# Mutating a minibinder against a *Pseudomonas* RelE/ParE family toxin

The surface covered by this binder lay on a type II toxin-antitoxin system RelE/ParE family toxin from *Pseudomonas*. It spanned helices, strands and neighbouring loops, mixing aromatic and aliphatic side chains with polar and charged ones.

Target sequence: MKVRFRPEAELELTEARDWYAACAPGLGREFLRALDTCLEGVLLYPQAHPLVHGEVRRALFRQFPYSLTFRIETDGILVISCRHYRQKPISRA

Starting minibinder, 66 residues: SDADQVLEIFSFIKEGKYKKAEKAFKKLIKDMKKTESPEAVRLLKAMFIADYEGDEELQEMFKKVN

The two are predicted to dock like this:
């Protein structure tokens, strides 16, 4: 199964990596590791990821507050974006 | 390392463990102030504030720690 990236997604990933690398030593490398882990989950269970618009699905990074959007294609997946998200608590007692 | 502490804070927030996240963040800032420039501390705080844009309680928590 192939993984392809839109040019915009490649740019977003590069900018996020560089941002984290500037914030703390080794954090950019950890971001790339989190990306690899996220992609492994997408490739194993592409249809387990919820649809967010049309045929576009969203996969969350495990530790970073980032997500991928992607589309399932005949022979793989196309990564459309890598975007920051905010994890909101449902309730704060 | 600083990266490990950052990832711990991210994980606590994702798990809804906000009191643990605050404690870990305070410790990270305290530790950084002993070894890092004020500019490095400011940049790290800005990272957390940016990463949680839209969660005003977390942003206020990150802003108030000195």
């Amino acid at each position: 199964m192939k993984v392809r990236f839109r040019p915009e997604a490649e740019l977003e990933l590069t900018e996020a990596r560089d941002w984290y690398a500037a914030c703390a030593p080794g954090l950019g490398r950890e971001f790339l590791r989190a990306l690899d882990t996220c992609l492994e989950g997408v490739l194993l269970y592409p249809q387990a990821h919820p649809l967010v618009h049309g045929e576009v699905r969203r996969a969350l990074f495990r530790q970073f507050p980032y997500s991928l959007t992607f589309r399932i294609e005949t022979d793989g997946i196309l990564v459309i974006s890598c975007r920051h998200y905010r994890q909101k608590p449902i309730s704060r007692a | 390392s600083d990266a490990d502490q950052v990832l711990e804070i991210f994980s606590f927030i994702k798990e809804g463990k906000y009191k643990k996240a605050e404690k870990a963040f305070k410790k990270l800032i305290k530790d950084m102030k002993k070894t890092e420039s004020p500019e490095a501390v400011r940049l790290l705080k800005a990272m957390f504030i940016a990463d949680y844009e839209g969660d005003e309680e977390l942003q206020e928590m990150f802003k108030k720690v000195n």

Each variant was made from, and compared with, the best design so far, called the parent. All structures and outcomes here were computed rather than measured, so real binding may differ.

## 1. D55L

D55L was predicted to boost binding. The starting design could not be placed reliably on the toxin, whereas the variant docked with its loop residue Leu55 against target Gln87. Leucine may have suited the nonpolar part of that glutamine better than a charged aspartate did. This variant became the parent.

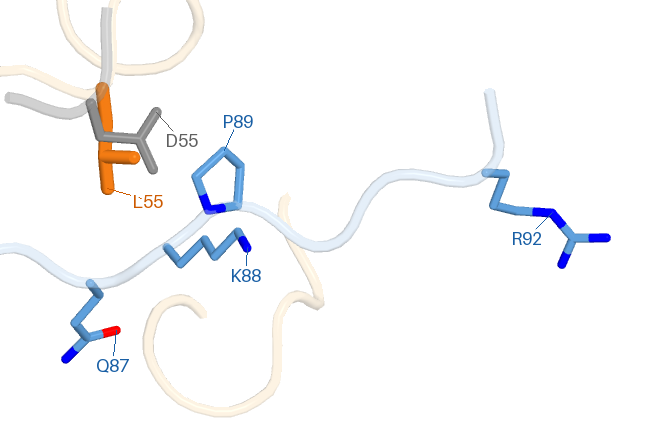
D55L, with the old side chain in gray, the new one in orange, and target Gln87, Lys88, Pro89 and Arg92 in blue. Each close-up shows one of several predicted models, with close polar atoms joined by dashes; the discussion ignores those that don't recur across predictions.

## 2. A50S

A50S was predicted to diminish binding sharply. Ala50, in binder helix 3, had only grazed target His84, yet with serine the binder's placement became uncertain. Such a light contact did not explain so large a loss.

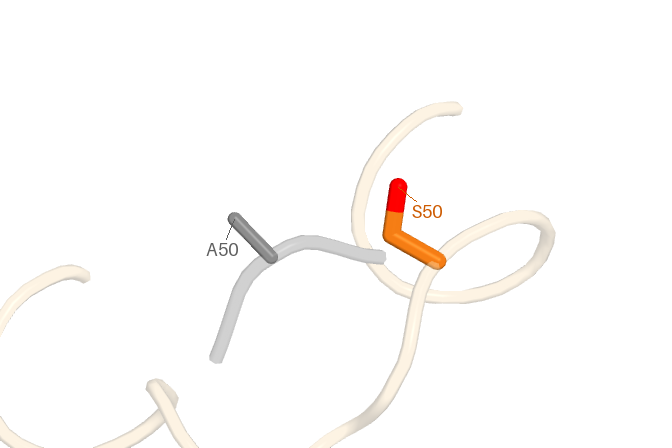
A50S overlaid on the parent's pose, with no target residue near enough to be drawn.

## 3. A3Q

A3Q greatly diminished predicted binding. Ala3, in binder helix 1, had rested against target Gly26 and Leu27, and the variant had no dependable docking arrangement. A long, polar side chain probably fitted poorly so close to the target's backbone.

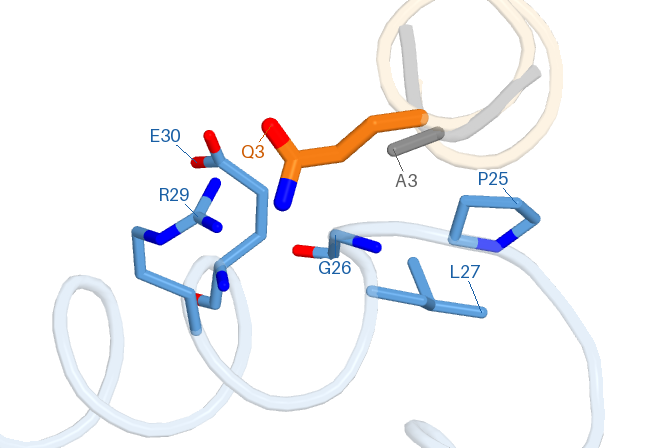
A3Q overlaid on the parent's pose, near target Gly26, Leu27 and Glu30.

## 4. L7D

With L7D, binding was predicted to diminish steeply. Binder Leu7 had nestled among target Leu27, Glu30, Gln63 and Phe64, with a backbone hydrogen bond to Gln63. Aspartate left no well-defined complex, plausibly because it removed hydrophobic surface and brought a negative charge near Glu30.

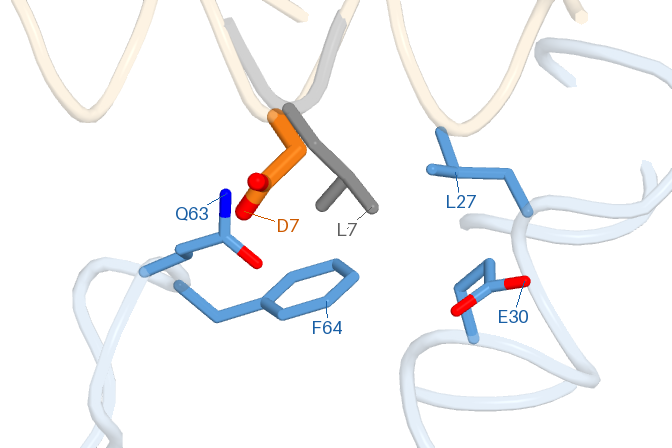
L7D overlaid on the parent's pose, among target Leu27, Glu30, Gln63 and Phe64.

## 5. A3R+D51P

Together, A3R+D51P were predicted to diminish binding greatly. Binder Ala3 had touched target Gly26 and Leu27. Binder Asp51 had lain against target Tyr20, Pro65 and His84, with a hydrogen bond to Tyr20 and a backbone hydrogen bond to His84. The variant could not be docked reliably. Proline may have distorted helix 3, but this pair alone could not show which mutation did the harm.

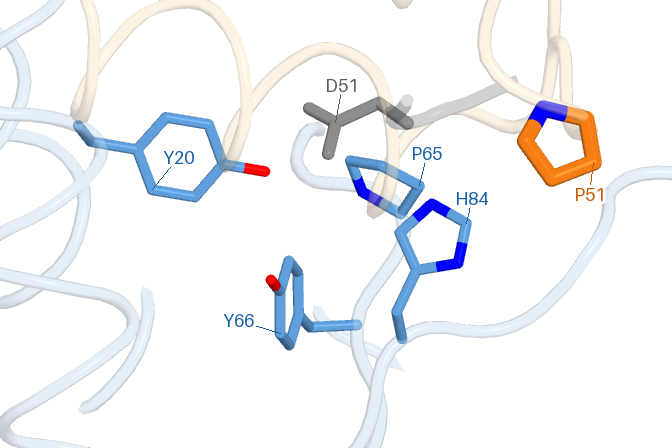
D51P overlaid on the parent's pose, near target Tyr20, Pro65, Tyr66 and His84.

## 6. L7T

L7T strongly diminished modelled binding. The fit of binder Leu7 against target Leu27, Glu30, Gln63 and Phe64 again gave way to an uncertain placement. Since threonine is neutral, charge repulsion could not account for both losses at this position. Leucine's hydrophobic bulk was the likelier shared requirement.

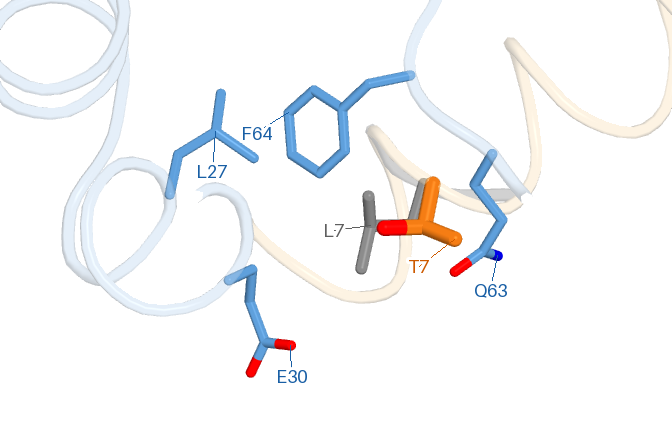
L7T overlaid on the parent's pose, among target Leu27, Glu30, Gln63 and Phe64.

## 7. A3R

A3R alone was predicted to diminish binding severely. Where alanine had fitted against target Gly26 and Leu27, arginine yielded no trustworthy complex, perhaps because it too is long and polar. This mutation sufficed for a large loss, so the separate effect of D51P remained unknown.

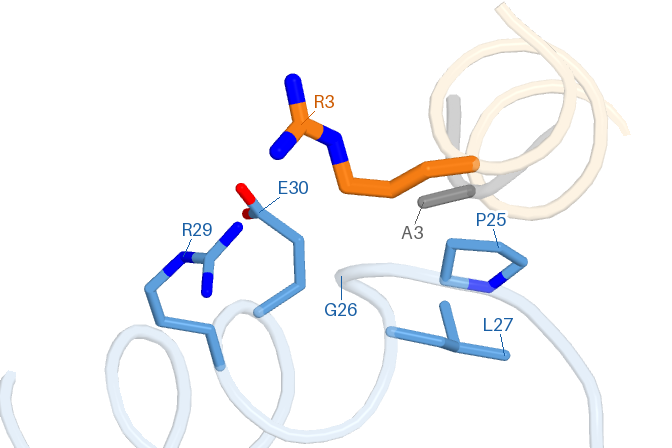
A3R near target Gly26, Leu27, Arg29 and Glu30.

## 8. D51N

Predicted binding was greatly diminished by D51N. Binder Asp51 had hydrogen-bonded to target Tyr20 beside Pro65 and His84, but the asparagine variant found no clear position on the toxin. The two side chains are almost the same size, which suggested that the carboxylate mattered, perhaps as a stronger acceptor for the tyrosine hydroxyl.

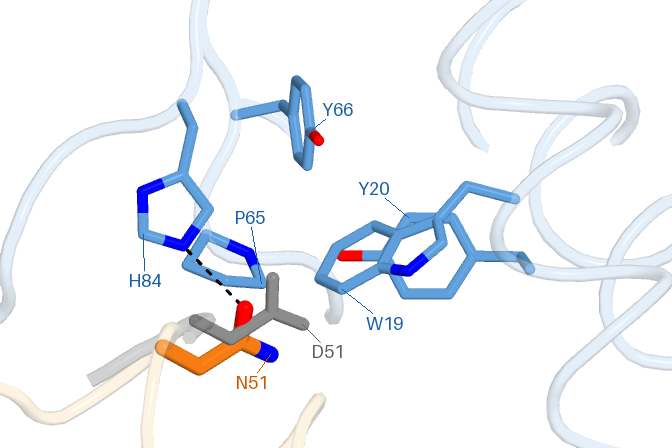
D51N near target Trp19, Tyr20, Pro65 and His84.

## 9. D51H

D51H was predicted to diminish binding, though less than D51N. Binder His51 preserved the aspartate's contacts, including the hydrogen bonds, and also reached target Trp19. Elsewhere, binder Ser11 lost its hydrogen bond to target Gln63, and binder Leu43 left target Trp19 and Cys23. The ring may have partly compensated for the carboxylate while shifting the rest of the interface.

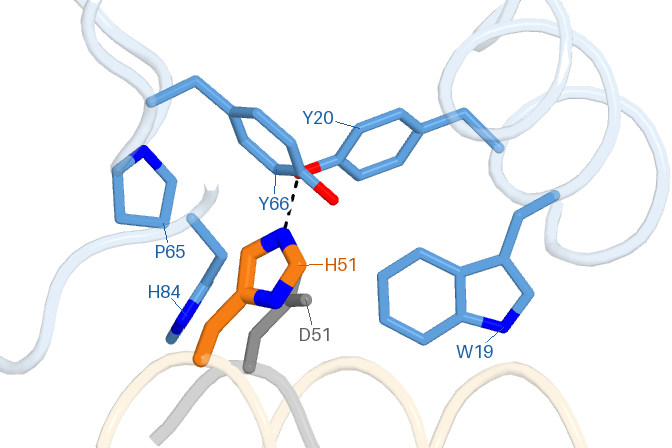
D51H near target Trp19, Tyr20, Pro65 and His84.

## 10. F10I

F10I diminished computed binding. Phe10, in binder helix 1, had covered target Tyr20, Gln63, Phe64 and Pro65, and isoleucine left the docking unresolved. Being shorter and branched near the backbone, it may have failed to reach into this aromatic patch.

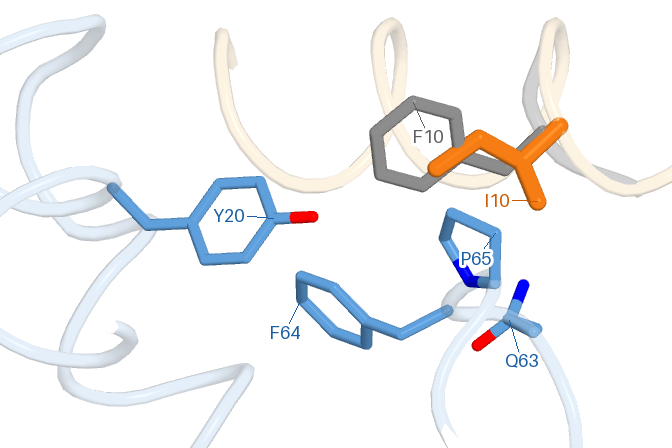
F10I overlaid on the parent's pose, beside target Tyr20, Gln63, Phe64 and Pro65.

## 11. A3V+K14F

A3V+K14F was predicted to boost binding greatly. Binder Val3 kept alanine's contact with target Gly26 and exchanged Leu27 for Glu30. Binder Lys14 had hydrogen-bonded to the backbone of target Phe61 and Arg62, touched Arg62 and Gln87, and made a backbone hydrogen bond with Gln87. Phe14 instead lay against target Leu60 and Arg62.

Helix 3 also adjusted: binder Ala50 and Asp51 gained contact with target Trp19, binder Leu43 left target Trp19 and Ala22, and Asp51 no longer pressed against target His84. Added nonpolar surface may have helped, but neither mutation could be credited alone. Both passed into the new parent, alongside D55L.

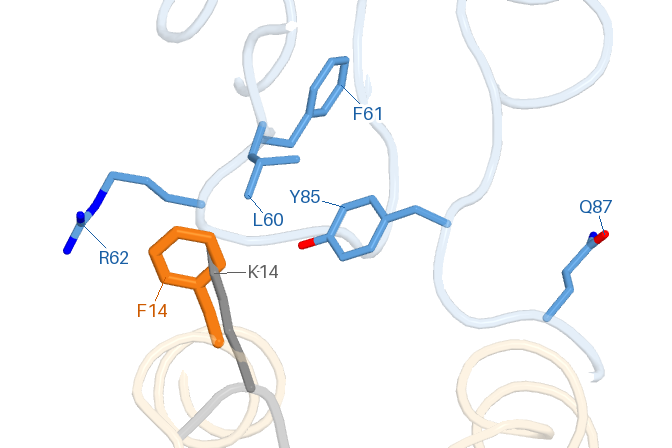
K14F near target Leu60, Phe61, Arg62 and Gln87.

## 12. Y52Q

Binding was predicted to diminish sharply with Y52Q. Binder Tyr52 had leaned on target Pro65, and without it no reliable complex emerged. Aromatic rings pair well with proline rings, an interaction that flexible glutamine probably could not replace.

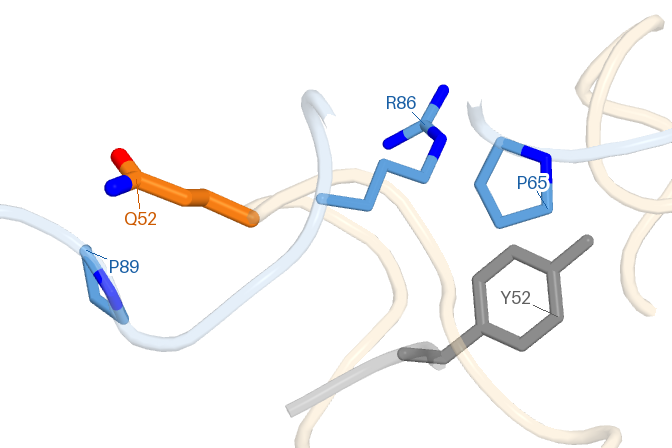
Y52Q overlaid on the parent's pose, near target Pro65, Arg86 and Pro89.

## 13. F10M

F10M boosted predicted binding and was carried forward. Binder Met10 touched target Gln63 and Phe64, just as Phe10 had in this parent. Binder Leu7 and Ile13 gained backbone hydrogen bonds to target Gln63 and Gln87, respectively, while binder Phe14 traded target Leu60 for Gln63. Unlike isoleucine, tried in an earlier parent, unbranched methionine may have kept the necessary reach while letting helix 1 settle.

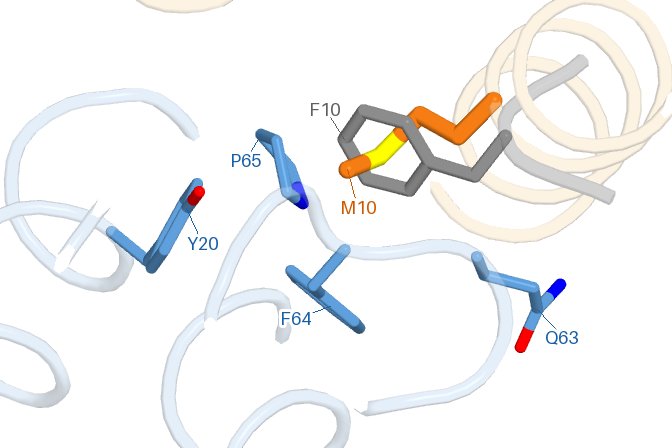
F10M beside target Tyr20, Gln63, Phe64 and Pro65.

## 14. A50L

A50L was predicted to diminish binding heavily. Binder Ala50 now sat against target Trp19, and leucine left the binder without a settled position. Together with A50S, this suggested a site that tolerated neither extra bulk nor a polar group.

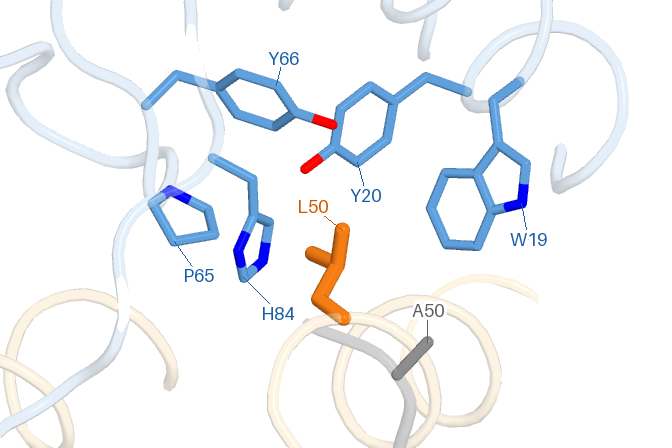
A50L near target Trp19, Tyr20, Tyr66 and His84.

## 15. L55F

Modelled binding was diminished by L55F. Binder Leu55 had spanned target Gln87, Lys88 and Pro89, whereas phenylalanine missed Pro89. Binder Ile13 also lost its backbone hydrogen bond to Gln87. New hydrogen bonds, from binder Asp51 to target His84 and between the backbones of binder Gly54 and target Arg86, apparently did not offset the rigid ring's poorer fit.

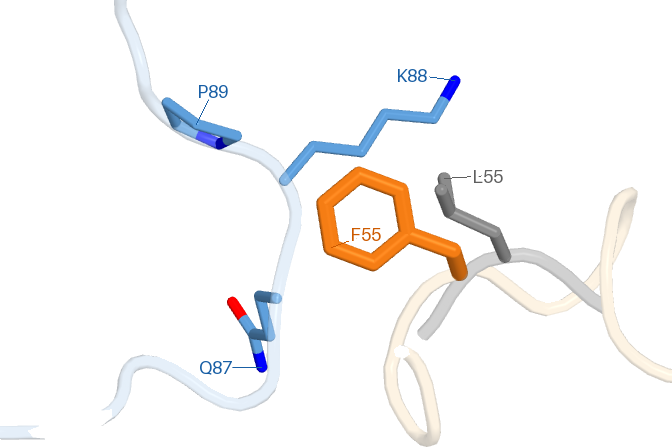
L55F beside target Gln87, Lys88 and Pro89.

## 16. M47I

M47I was predicted to diminish binding drastically. Binder Met47 had occupied a hydrophobic patch formed by target Trp19, Tyr20, Cys23 and Leu27, and the variant's docking was uncertain. Isoleucine is also nonpolar, so methionine's length and flexibility probably mattered.

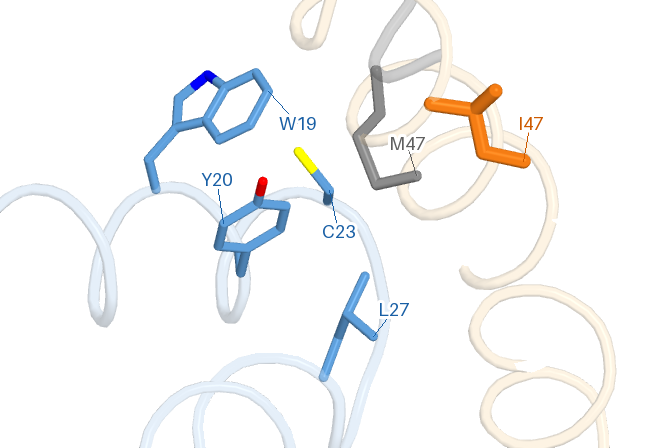
M47I overlaid on the parent's pose, among target Trp19, Tyr20, Cys23 and Leu27.

## 17. L44M

L44M diminished predicted binding. Both leucine and methionine merely brushed target Cys23 and Ala24. Farther away, binder Asp51 gained a hydrogen bond to target His84, but binder Ile13 lost its backbone hydrogen bond to target Gln87, and binder Leu55 left target Gln87 and Lys88. The local contacts did not explain these shifts.

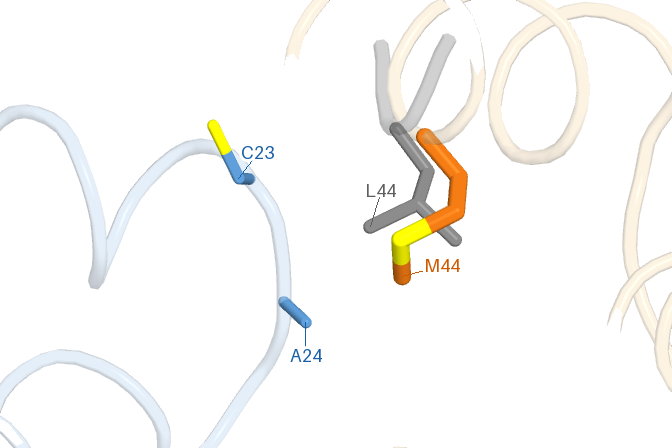
L44M beside target Cys23 and Ala24.

## What this target wanted from a binder

The best design was variant 13, carrying A3V+F10M+K14F+D55L. Its interface was confidently modelled, and its predicted binding was far better than that of the starting design.

Final sequence: SDVDQVLEIMSFIFEGKYKKAEKAFKKLIKDMKKTESPEAVRLLKAMFIADYEGLEELQEMFKKVN

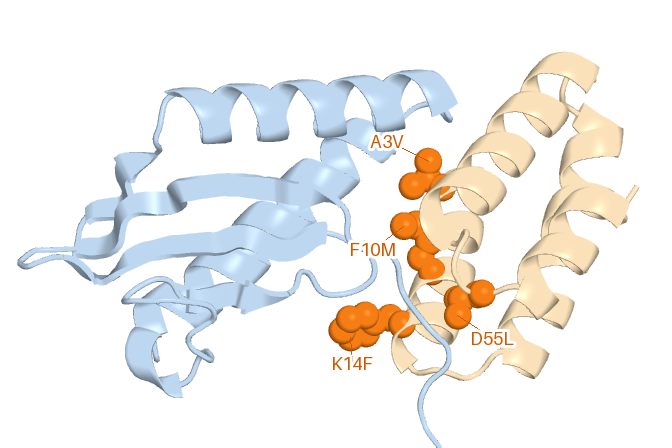
The final complex, with the target in pale blue, the binder in pale orange and the side chains changed from the start as orange spheres.

On binder helix 1, the predictions favored a nonpolar face: leucine at position 7 against target Glu30 and Phe64, and flexible methionine at 10 against target Gln63 and Phe64. Compact valine at 3, by target Gly26, and aromatic phenylalanine at 14, by target Arg62, were favored as a pair.

On helix 3 and the following loop, they favored methionine at 47 and small alanine at 50 against target Trp19, aspartate at 51 bonded to target Tyr20, tyrosine at 52 on target Pro65, and leucine at 55 along target Gln87 to Pro89. Binder Ser11 also hydrogen-bonded to target Gln63, and binder Glu53 formed a salt bridge with target Arg86, though neither was varied.

The predictions disfavored long polar side chains at binder position 3, polar replacements at 7, 50 and 52, isoleucine at 10 and 47, extra bulk at 50 and 55, methionine at 44, and loss of the carboxylate at 51.